# Antibody mutations against a DUF2635 domain-containing protein

The target was a DUF2635 domain-containing protein from Alphaproteobacteria.

Target sequence: MTNFFLKPALGADGAPVLVRDPETHVPLSALGEWKQAVPYWMRRLRDGDVIDATPVADAVDRPRKRRPEPTAD

Starting Fv, numbered sequentially along each chain: VH: EVQLLESGGGLVQPGGSLRLSCAASGFTFSSYDMNWVRQAPGKGLEWVSSISSDGSRIYYADSVKGRFTISRDNSKNTLYLQMNSLRAEDTAVYYCAGEHDDIFMEVWGQGTTVTVSS VL: DIQMTQSPSSLSASVGDRVTITCRSSQRIIPSLNWYQQKPGKAPKLLIFVADNLQSGVPSRFRGSGSETDFTLTISGLQPEDSATYYCQQALSQTETFGGGTKVEIK

Predicted structure:
Amino acid sequence: MTNFFLKPALGADGAPVLVRDPETHVPLSALGEWKQAVPYWMRRLRDGDVIDATPVADAVDRPRKRRPEPTAD
Amino acid sequence: EVQLLESGGGLVQPGGSLRLSCAASGFTFSSYDMNWVRQAPGKGLEWVSSISSDGSRIYYADSVKGRFTISRDNSKNTLYLQMNSLRAEDTAVYYCAGEHDDIFMEVWGQGTTVTVSS
Amino acid sequence: DIQMTQSPSSLSASVGDRVTITCRSSQRIIPSLNWYQQKPGKAPKLLIFVADNLQSGVPSRFRGSGSETDFTLTISGLQPEDSATYYCQQALSQTETFGGGTKVEIK
């Protein structure tokens, strides 16, 4: 089963949109959670209630930067 | 029995207008997102427009934006497509299709034919 | 917009054959991909949703697979009634798009 990392989208007031897990009824964490690619979550993604924040390598074969925080000033 | 029935197709000159209707029966229309999908003669399927179950979210394909308007009347179990400024390339069979709290079109009508020709 | 490239555009096969139809998206669609069958003069019919889930009433000889950008519809043991055109459709975005279709003919 394909998994992806989802975060709530931001509402008009800048706060995370409330989206509950259909099995646990717990709100999706603003920091994001791993979810299975089932119709419920795919629908929330299509509707814009959640965003896909899955870490992925781009198909263009470019190295991905792995630094946690740049120290450049 | 679940049914969608399109109507309002016909022959129209370029620049003209038509209004398509899609009558629903045998299911709870107000719980379905609705779509228009068209198919030009001998060609593939092309998604045209969608409207959410409560009418709050509406989307259009780039090819029809500004010319077509999707709407629904849940009290009449009817989906509409107002088509203005019609072009020859809008010639197609137009299907209505429904999604029930999902991302796939599980219910389809039989289509109504629109021909745009001078 | 997300482009869907479907191949082949047509194929001819015998009853009992295993046929494979592919669909490739221009960007990652996280198996938000559906498959439809359309027979001449008829409306499309849903076969498979979310890449690999078989719709109720669809024969088990139909199987979907794939993720991300590359998806496959497989018919194992082709039957005469499977002569049709097959379409993939991405449902990741609200501006949904269909592939160009694959016409399957029986020899």

All structures and changes in binding described here were computed, and none was measured.

## CDR-L1 and CDR-L3

Trial 1 changed VL isoleucine 30 to valine and VL glutamine 94 to tryptophan. Ile30 had packed against target Phe4, Met42 and Asp52, while Gln94 hydrogen-bonded to target Asp47 and the Arg46 backbone. Predicted affinity was essentially unchanged, so the starting design remained the current lead. Val30 no longer reached Asp52, and VL Leu92 lost target Leu45. Trp94 gave up the backbone bond but added packing on target Arg43, so gains and losses may have cancelled.

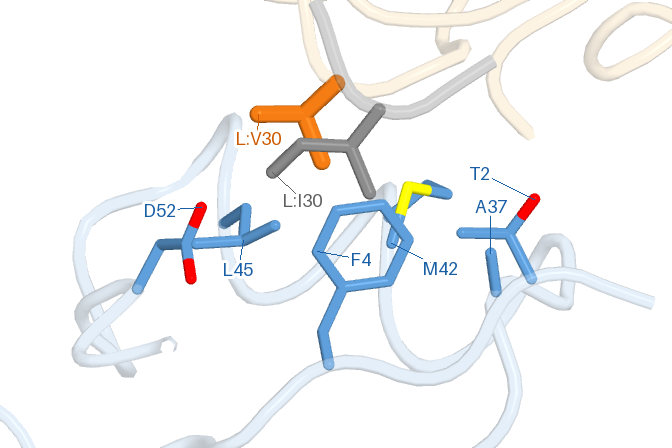
VL isoleucine 30 to valine near target Phe4, Met42 and Asp52, with the old side chain gray, the new one orange and target residues blue. Only one of the repeated predictions is pictured each time, with dashes for its possible hydrogen bonds; the description keeps to bonds found in a majority of the models.

## The VH loops and the CDR-L2 region

In trial 2, VH aspartate 33 to tyrosine replaced the CDR-H1 salt-bridge partner of target Arg43. Predicted affinity decreased. The complex could not be modelled reliably, but exchanging a complementary charge for a bulky ring was a plausible cause.

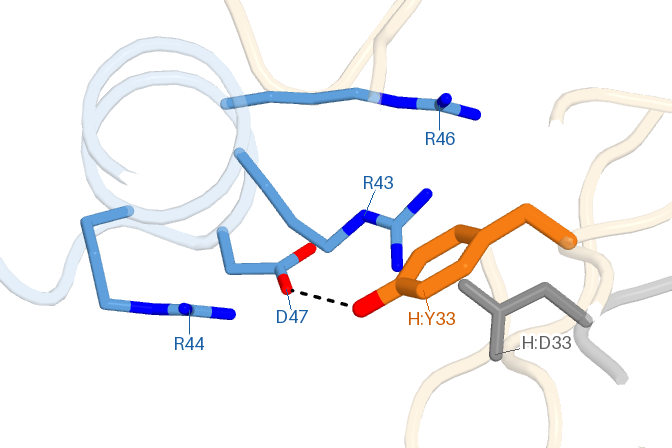
VH aspartate 33 to tyrosine, with target Arg43, Arg44, Arg46 and Asp47.

Trial 3 combined VH glutamate 99 to phenylalanine, VH aspartate 102 to asparagine and VL valine 50 to alanine. On the target, Glu99 had formed a salt bridge with Arg46, Asp102 had made backbone hydrogen bonds to Arg43 and Arg46, and Val50 had rested on Pro39. By the model, the variant was far less likely to bind, and its placement was uncertain. Removing two acids beside the arginines may have contributed, although no mutation was isolated.

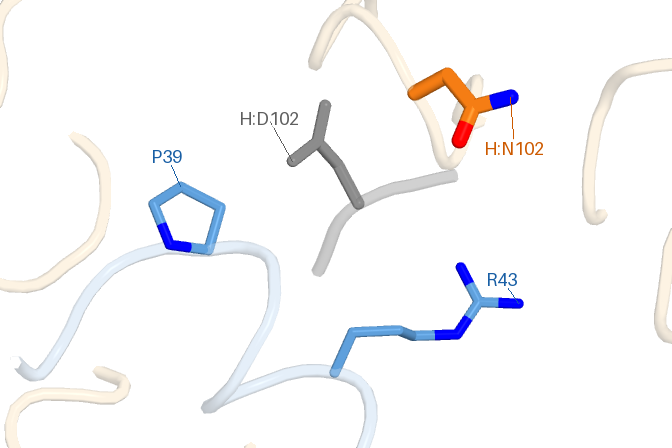
VH aspartate 102 to asparagine, overlaid on the earlier pose, with target Pro39 and Arg43.

Trial 4 paired VH arginine 57 to glycine with VL phenylalanine 49 to isoleucine. Arg57, in CDR-H2, had formed salt bridges with target Asp47 and Asp49, and the framework residue Phe49 had packed against target Pro39. Predicted affinity held about level, and the current lead was kept. Gly57 made no stable contact and Ile49 only grazed Pro39, suggesting that neither original side chain was essential.

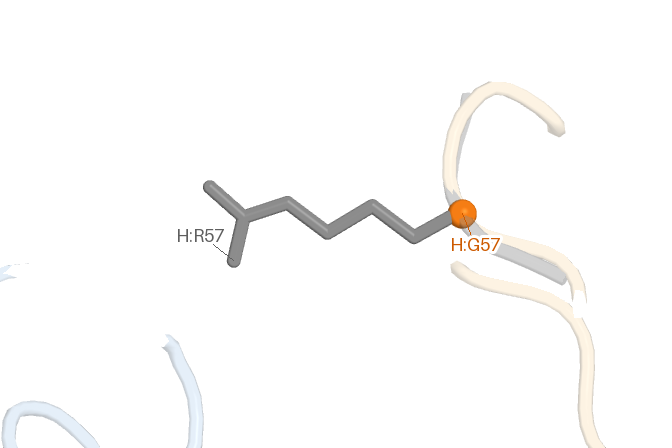
VH arginine 57 to glycine, with the old binder overlaid on the new pose and no target residue close enough to draw.

Trial 5 made only VH arginine 57 to histidine, at the same contact with target Asp47 and Asp49. The model rated this variant less likely to bind and gave no dependable pose. Since glycine had been tolerated in trial 4, lost charge alone did not explain the result.

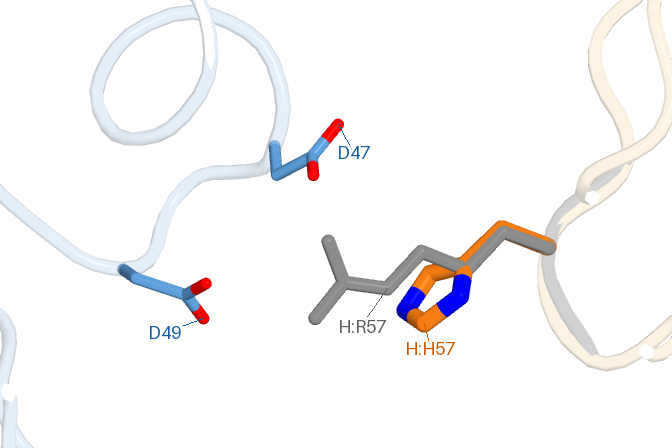
VH arginine 57 to histidine, overlaid on the earlier pose, with target Asp47 and Asp49.

In trial 6, VL phenylalanine 49 to tryptophan enlarged the ring lying against target Pro39. A decrease in predicted affinity followed, with no trustworthy structure. Given the tolerance of isoleucine, the site may have lacked room for a larger ring.

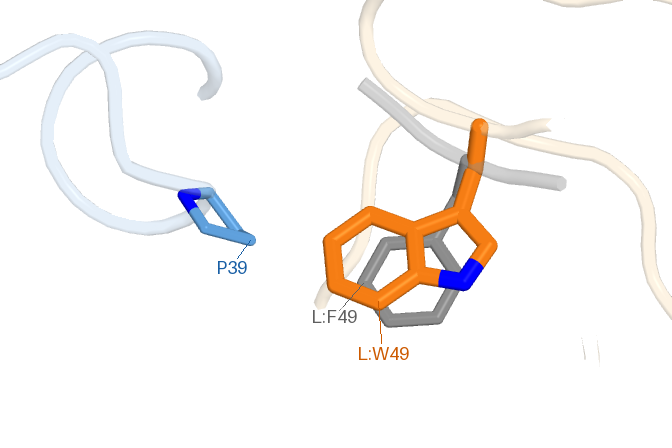
VL phenylalanine 49 to tryptophan beside target Pro39.

Trial 7 introduced VH glutamate 99 to tyrosine, VH isoleucine 103 to leucine and VL phenylalanine 49 to leucine. Glu99 had paired with target Arg46, Ile103 had packed on the helical target residues Met42, Arg43 and Arg46, and Phe49 had covered Pro39. Predicted affinity decreased sharply, and the binding mode was unresolved. As in trial 3, an aromatic ring replaced Glu99, making the lost salt bridge a shared but unproven cause.

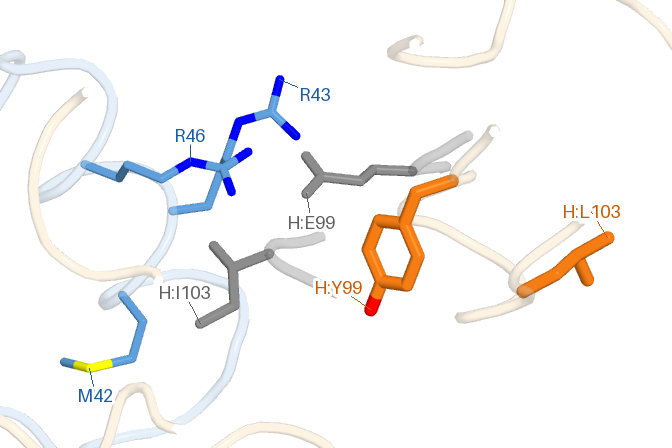
VH isoleucine 103 to leucine and glutamate 99 to tyrosine, overlaid on the earlier pose, with target Met42, Arg43 and Arg46.

## VL contacts around target Ala37 and Leu45

Trial 8 changed VL proline 31 to isoleucine and VL leucine 92 to tyrosine. Pro31 had touched the target loop residues Thr2 and Ala37, and Leu92 had touched target Leu45. Predicted affinity increased, and the variant became the current lead. Ile31 kept Ala37 and reached target Met42 in place of Thr2, Tyr92 stayed on Leu45, and VL Ile30 lost target Asp52. Better coverage of this largely nonpolar patch was a likely reason, though either mutation could have supplied it.

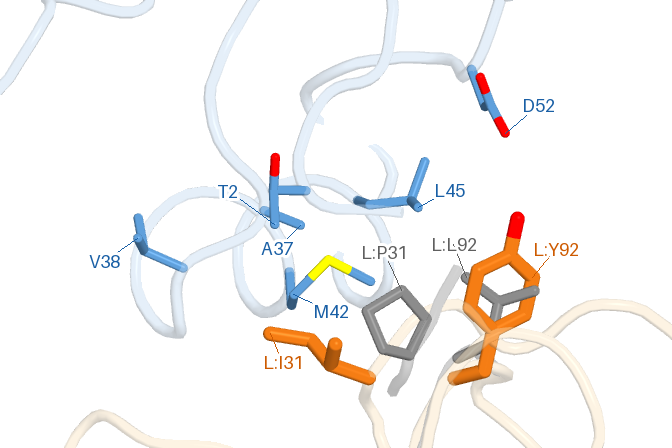
VL proline 31 to isoleucine and leucine 92 to tyrosine, with target Thr2, Ala37, Met42 and Leu45.

Trial 9, VL isoleucine 31 to valine, shortened the side chain that now lay against target Ala37 and Met42. This design was more likely to bind, by the model, and took over as the current lead. Val31 retained both contacts and regained target Thr2, so a compact branched side chain apparently fitted better among the three.

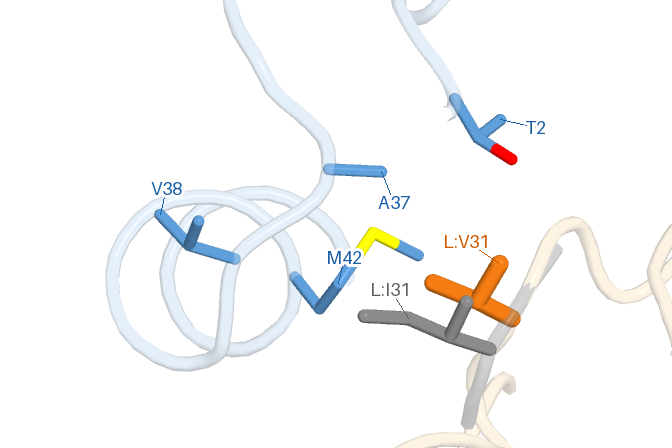
VL isoleucine 31 to valine, with target Thr2, Ala37, Val38 and Met42.

## The VH loops and CDR-L1

Trial 10 comprised VH aspartate 102 to tyrosine, VH glutamate 106 to aspartate and VL isoleucine 30 to phenylalanine. Asp102 had made backbone hydrogen bonds to target Arg43 and Arg46, Glu106 had no persistent contact, and Ile30 had packed on target Phe4 and Met42. The predicted loss of affinity was large, and no reliable pose emerged. Crowding by Phe30 was one possibility, but the three effects could not be separated.

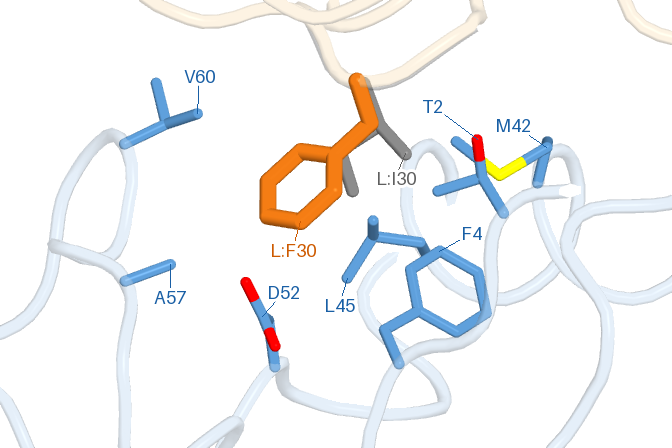
VL isoleucine 30 to phenylalanine, with target Phe4, Met42, Leu45 and Asp52.

Trial 11 brought together VH aspartate 33 to tyrosine, VL isoleucine 30 to phenylalanine and VL phenylalanine 49 to leucine. The original residues had contacted, respectively, target Arg43, the Phe4 and Met42 pair, and Pro39. The variant was much less likely to bind, by the model, which could not place it with confidence. Tyr33 had been unfavorable alone, and the VL mutations may have added to the penalty.

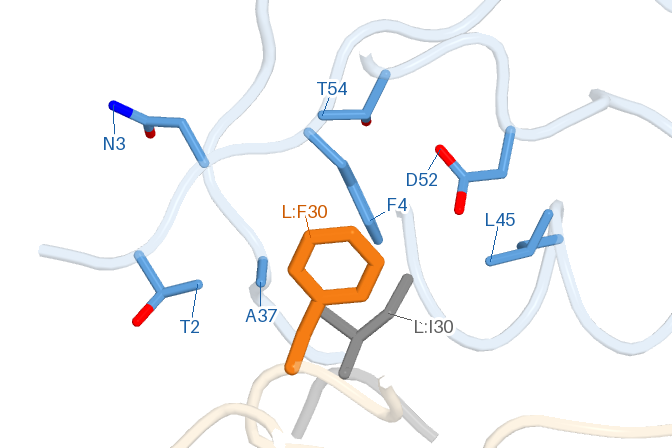
VL isoleucine 30 to phenylalanine, with target Thr2, Phe4, Ala37 and Leu45.

Trial 12 altered CDR-H3 with VH aspartate 101 to tyrosine and VH isoleucine 103 to tyrosine. Asp101 had only brushed target Arg43, whereas Ile103 had packed on Met42, Arg43 and Arg46. Predicted affinity decreased. Tyr103 kept that packing and hydrogen-bonded to the target backbone from Met42 to Arg44, and Tyr101 made a backbone hydrogen bond to Arg43. However, the pose shifted and VH Asp102 lost its bond to target Arg46. The added bulk may have displaced the loop at a cost the new bonds did not repay.

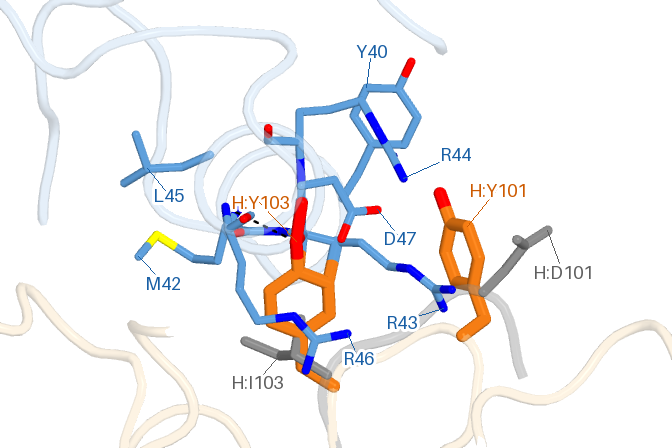
VH isoleucine 103 to tyrosine and aspartate 101 to tyrosine, with target Met42, Arg43, Arg44 and Arg46.

In trial 13, VL isoleucine 29 to proline replaced a residue that scarcely reached target Met42. Predicted affinity decreased steeply, and the pose was indeterminate. So slight a contact could not explain this, but proline restricts the backbone and may have distorted CDR-L1, which carried Ile30 and Val31.

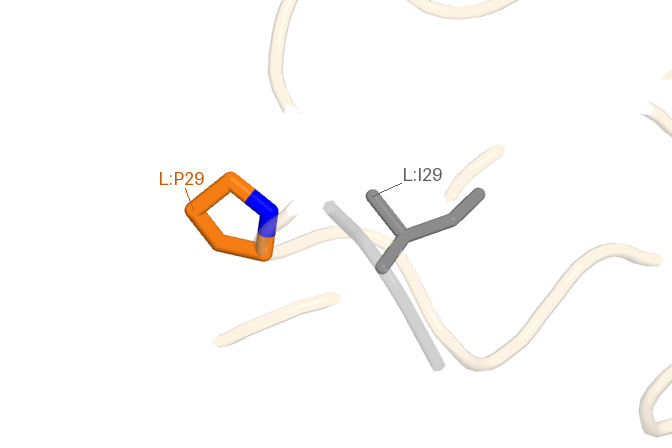
VL isoleucine 29 to proline, overlaid on the earlier pose, with no target residue close enough to draw.

## CDR-H3 and the VL loops

Trial 14 combined VH aspartate 101 to tyrosine, VH aspartate 102 to tyrosine and VL glutamate 96 to glutamine. Asp101 had lain at the edge of target Arg43, Asp102 had made backbone hydrogen bonds to Arg43 and Arg46, and Glu96 had formed a salt bridge with Arg46. Predicted affinity increased, making this the current lead. Tyr102 kept the bond to Arg43 and packed on target Pro39 and Tyr40, while Tyr101 and Gln96 made only marginal contact. VH Arg57 also no longer sat near the like charge of target Arg43. The new aromatic packing may have outweighed the lost salt bridge, although Tyr102 was never tested alone and had not rescued trial 10.

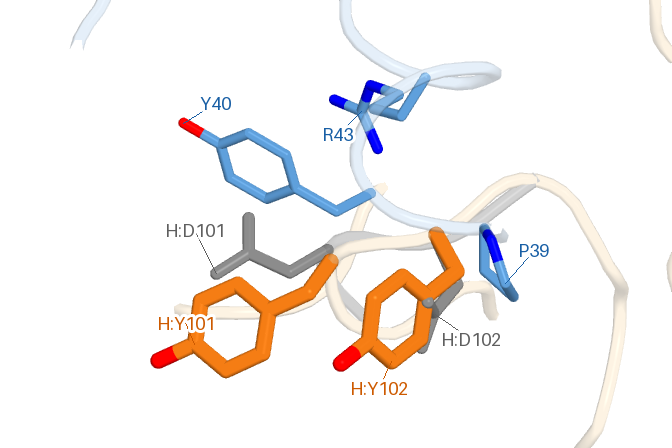
VH aspartate 102 to tyrosine and aspartate 101 to tyrosine, with target Pro39, Tyr40 and Arg43.

Trial 15 made VL isoleucine 30 to phenylalanine and VL tyrosine 92 to isoleucine. Ile30 had packed on target Phe4 and Met42, and Tyr92 on target Leu45. By the model, binding became far less likely. Phe30 touched Phe4 and Asp52 but lost Met42, Ile92 stayed on Leu45, and VL Val31 lost target Thr2. All three variants containing Phe30 fared much worse, suggesting that the ring disrupted CDR-L1 packing, though each carried other mutations.

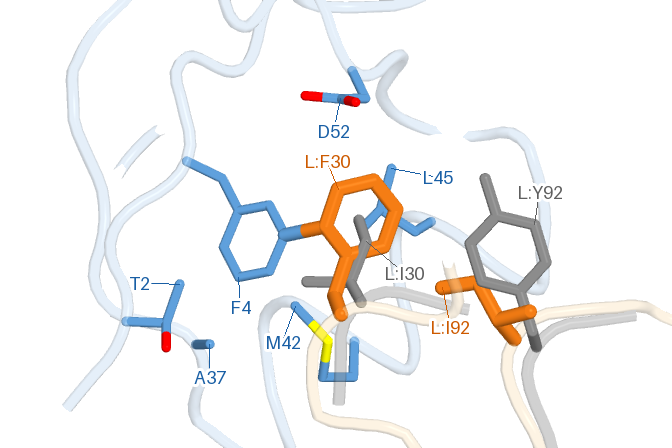
VL isoleucine 30 to phenylalanine and tyrosine 92 to isoleucine, with target Phe4, Met42, Leu45 and Asp52.

## The interface as a whole

The best design came from trial 14 and carried VH Tyr101 and Tyr102 with VL Val31, Tyr92 and Gln96. Its predicted affinity was far higher than that of the starting design, and its interface was modelled with moderate confidence.

Final sequence: VH: EVQLLESGGGLVQPGGSLRLSCAASGFTFSSYDMNWVRQAPGKGLEWVSSISSDGSRIYYADSVKGRFTISRDNSKNTLYLQMNSLRAEDTAVYYCAGEHYYIFMEVWGQGTTVTVSS VL: DIQMTQSPSSLSASVGDRVTITCRSSQRIIVSLNWYQQKPGKAPKLLIFVADNLQSGVPSRFRGSGSETDFTLTISGLQPEDSATYYCQQAYSQTQTFGGGTKVEIK

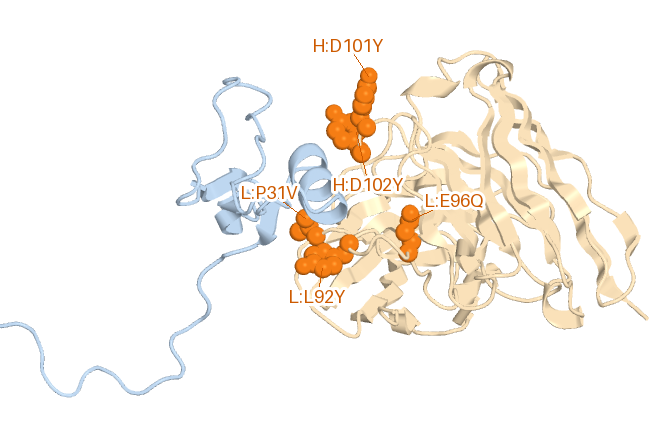
The final complex, with the target pale blue, the binder pale orange and side chains that differ from the start as orange spheres.

The predictions favored acids at VH 33 and 99, facing target Arg43 and Arg46, with the direct evidence coming from position 33. Other charges appeared dispensable, including VL Glu96 in the context of trial 14.

Around target Met42, they favored branched aliphatic side chains: isoleucine at VH 103, isoleucine or valine at VL 30, and valine at VL 31. Tyrosines at VH 102, against target Pro39 and Tyr40, and at VL 92, against target Leu45, were favored as parts of combined mutations.

The changes to avoid, by the model, were tyrosine at VH 33, histidine at VH 57, tryptophan at VL 49 and proline at VL 29. Aromatic rings at VH 99, VH 103 and VL 30 also appeared unfavorable, although they were tested only in combination.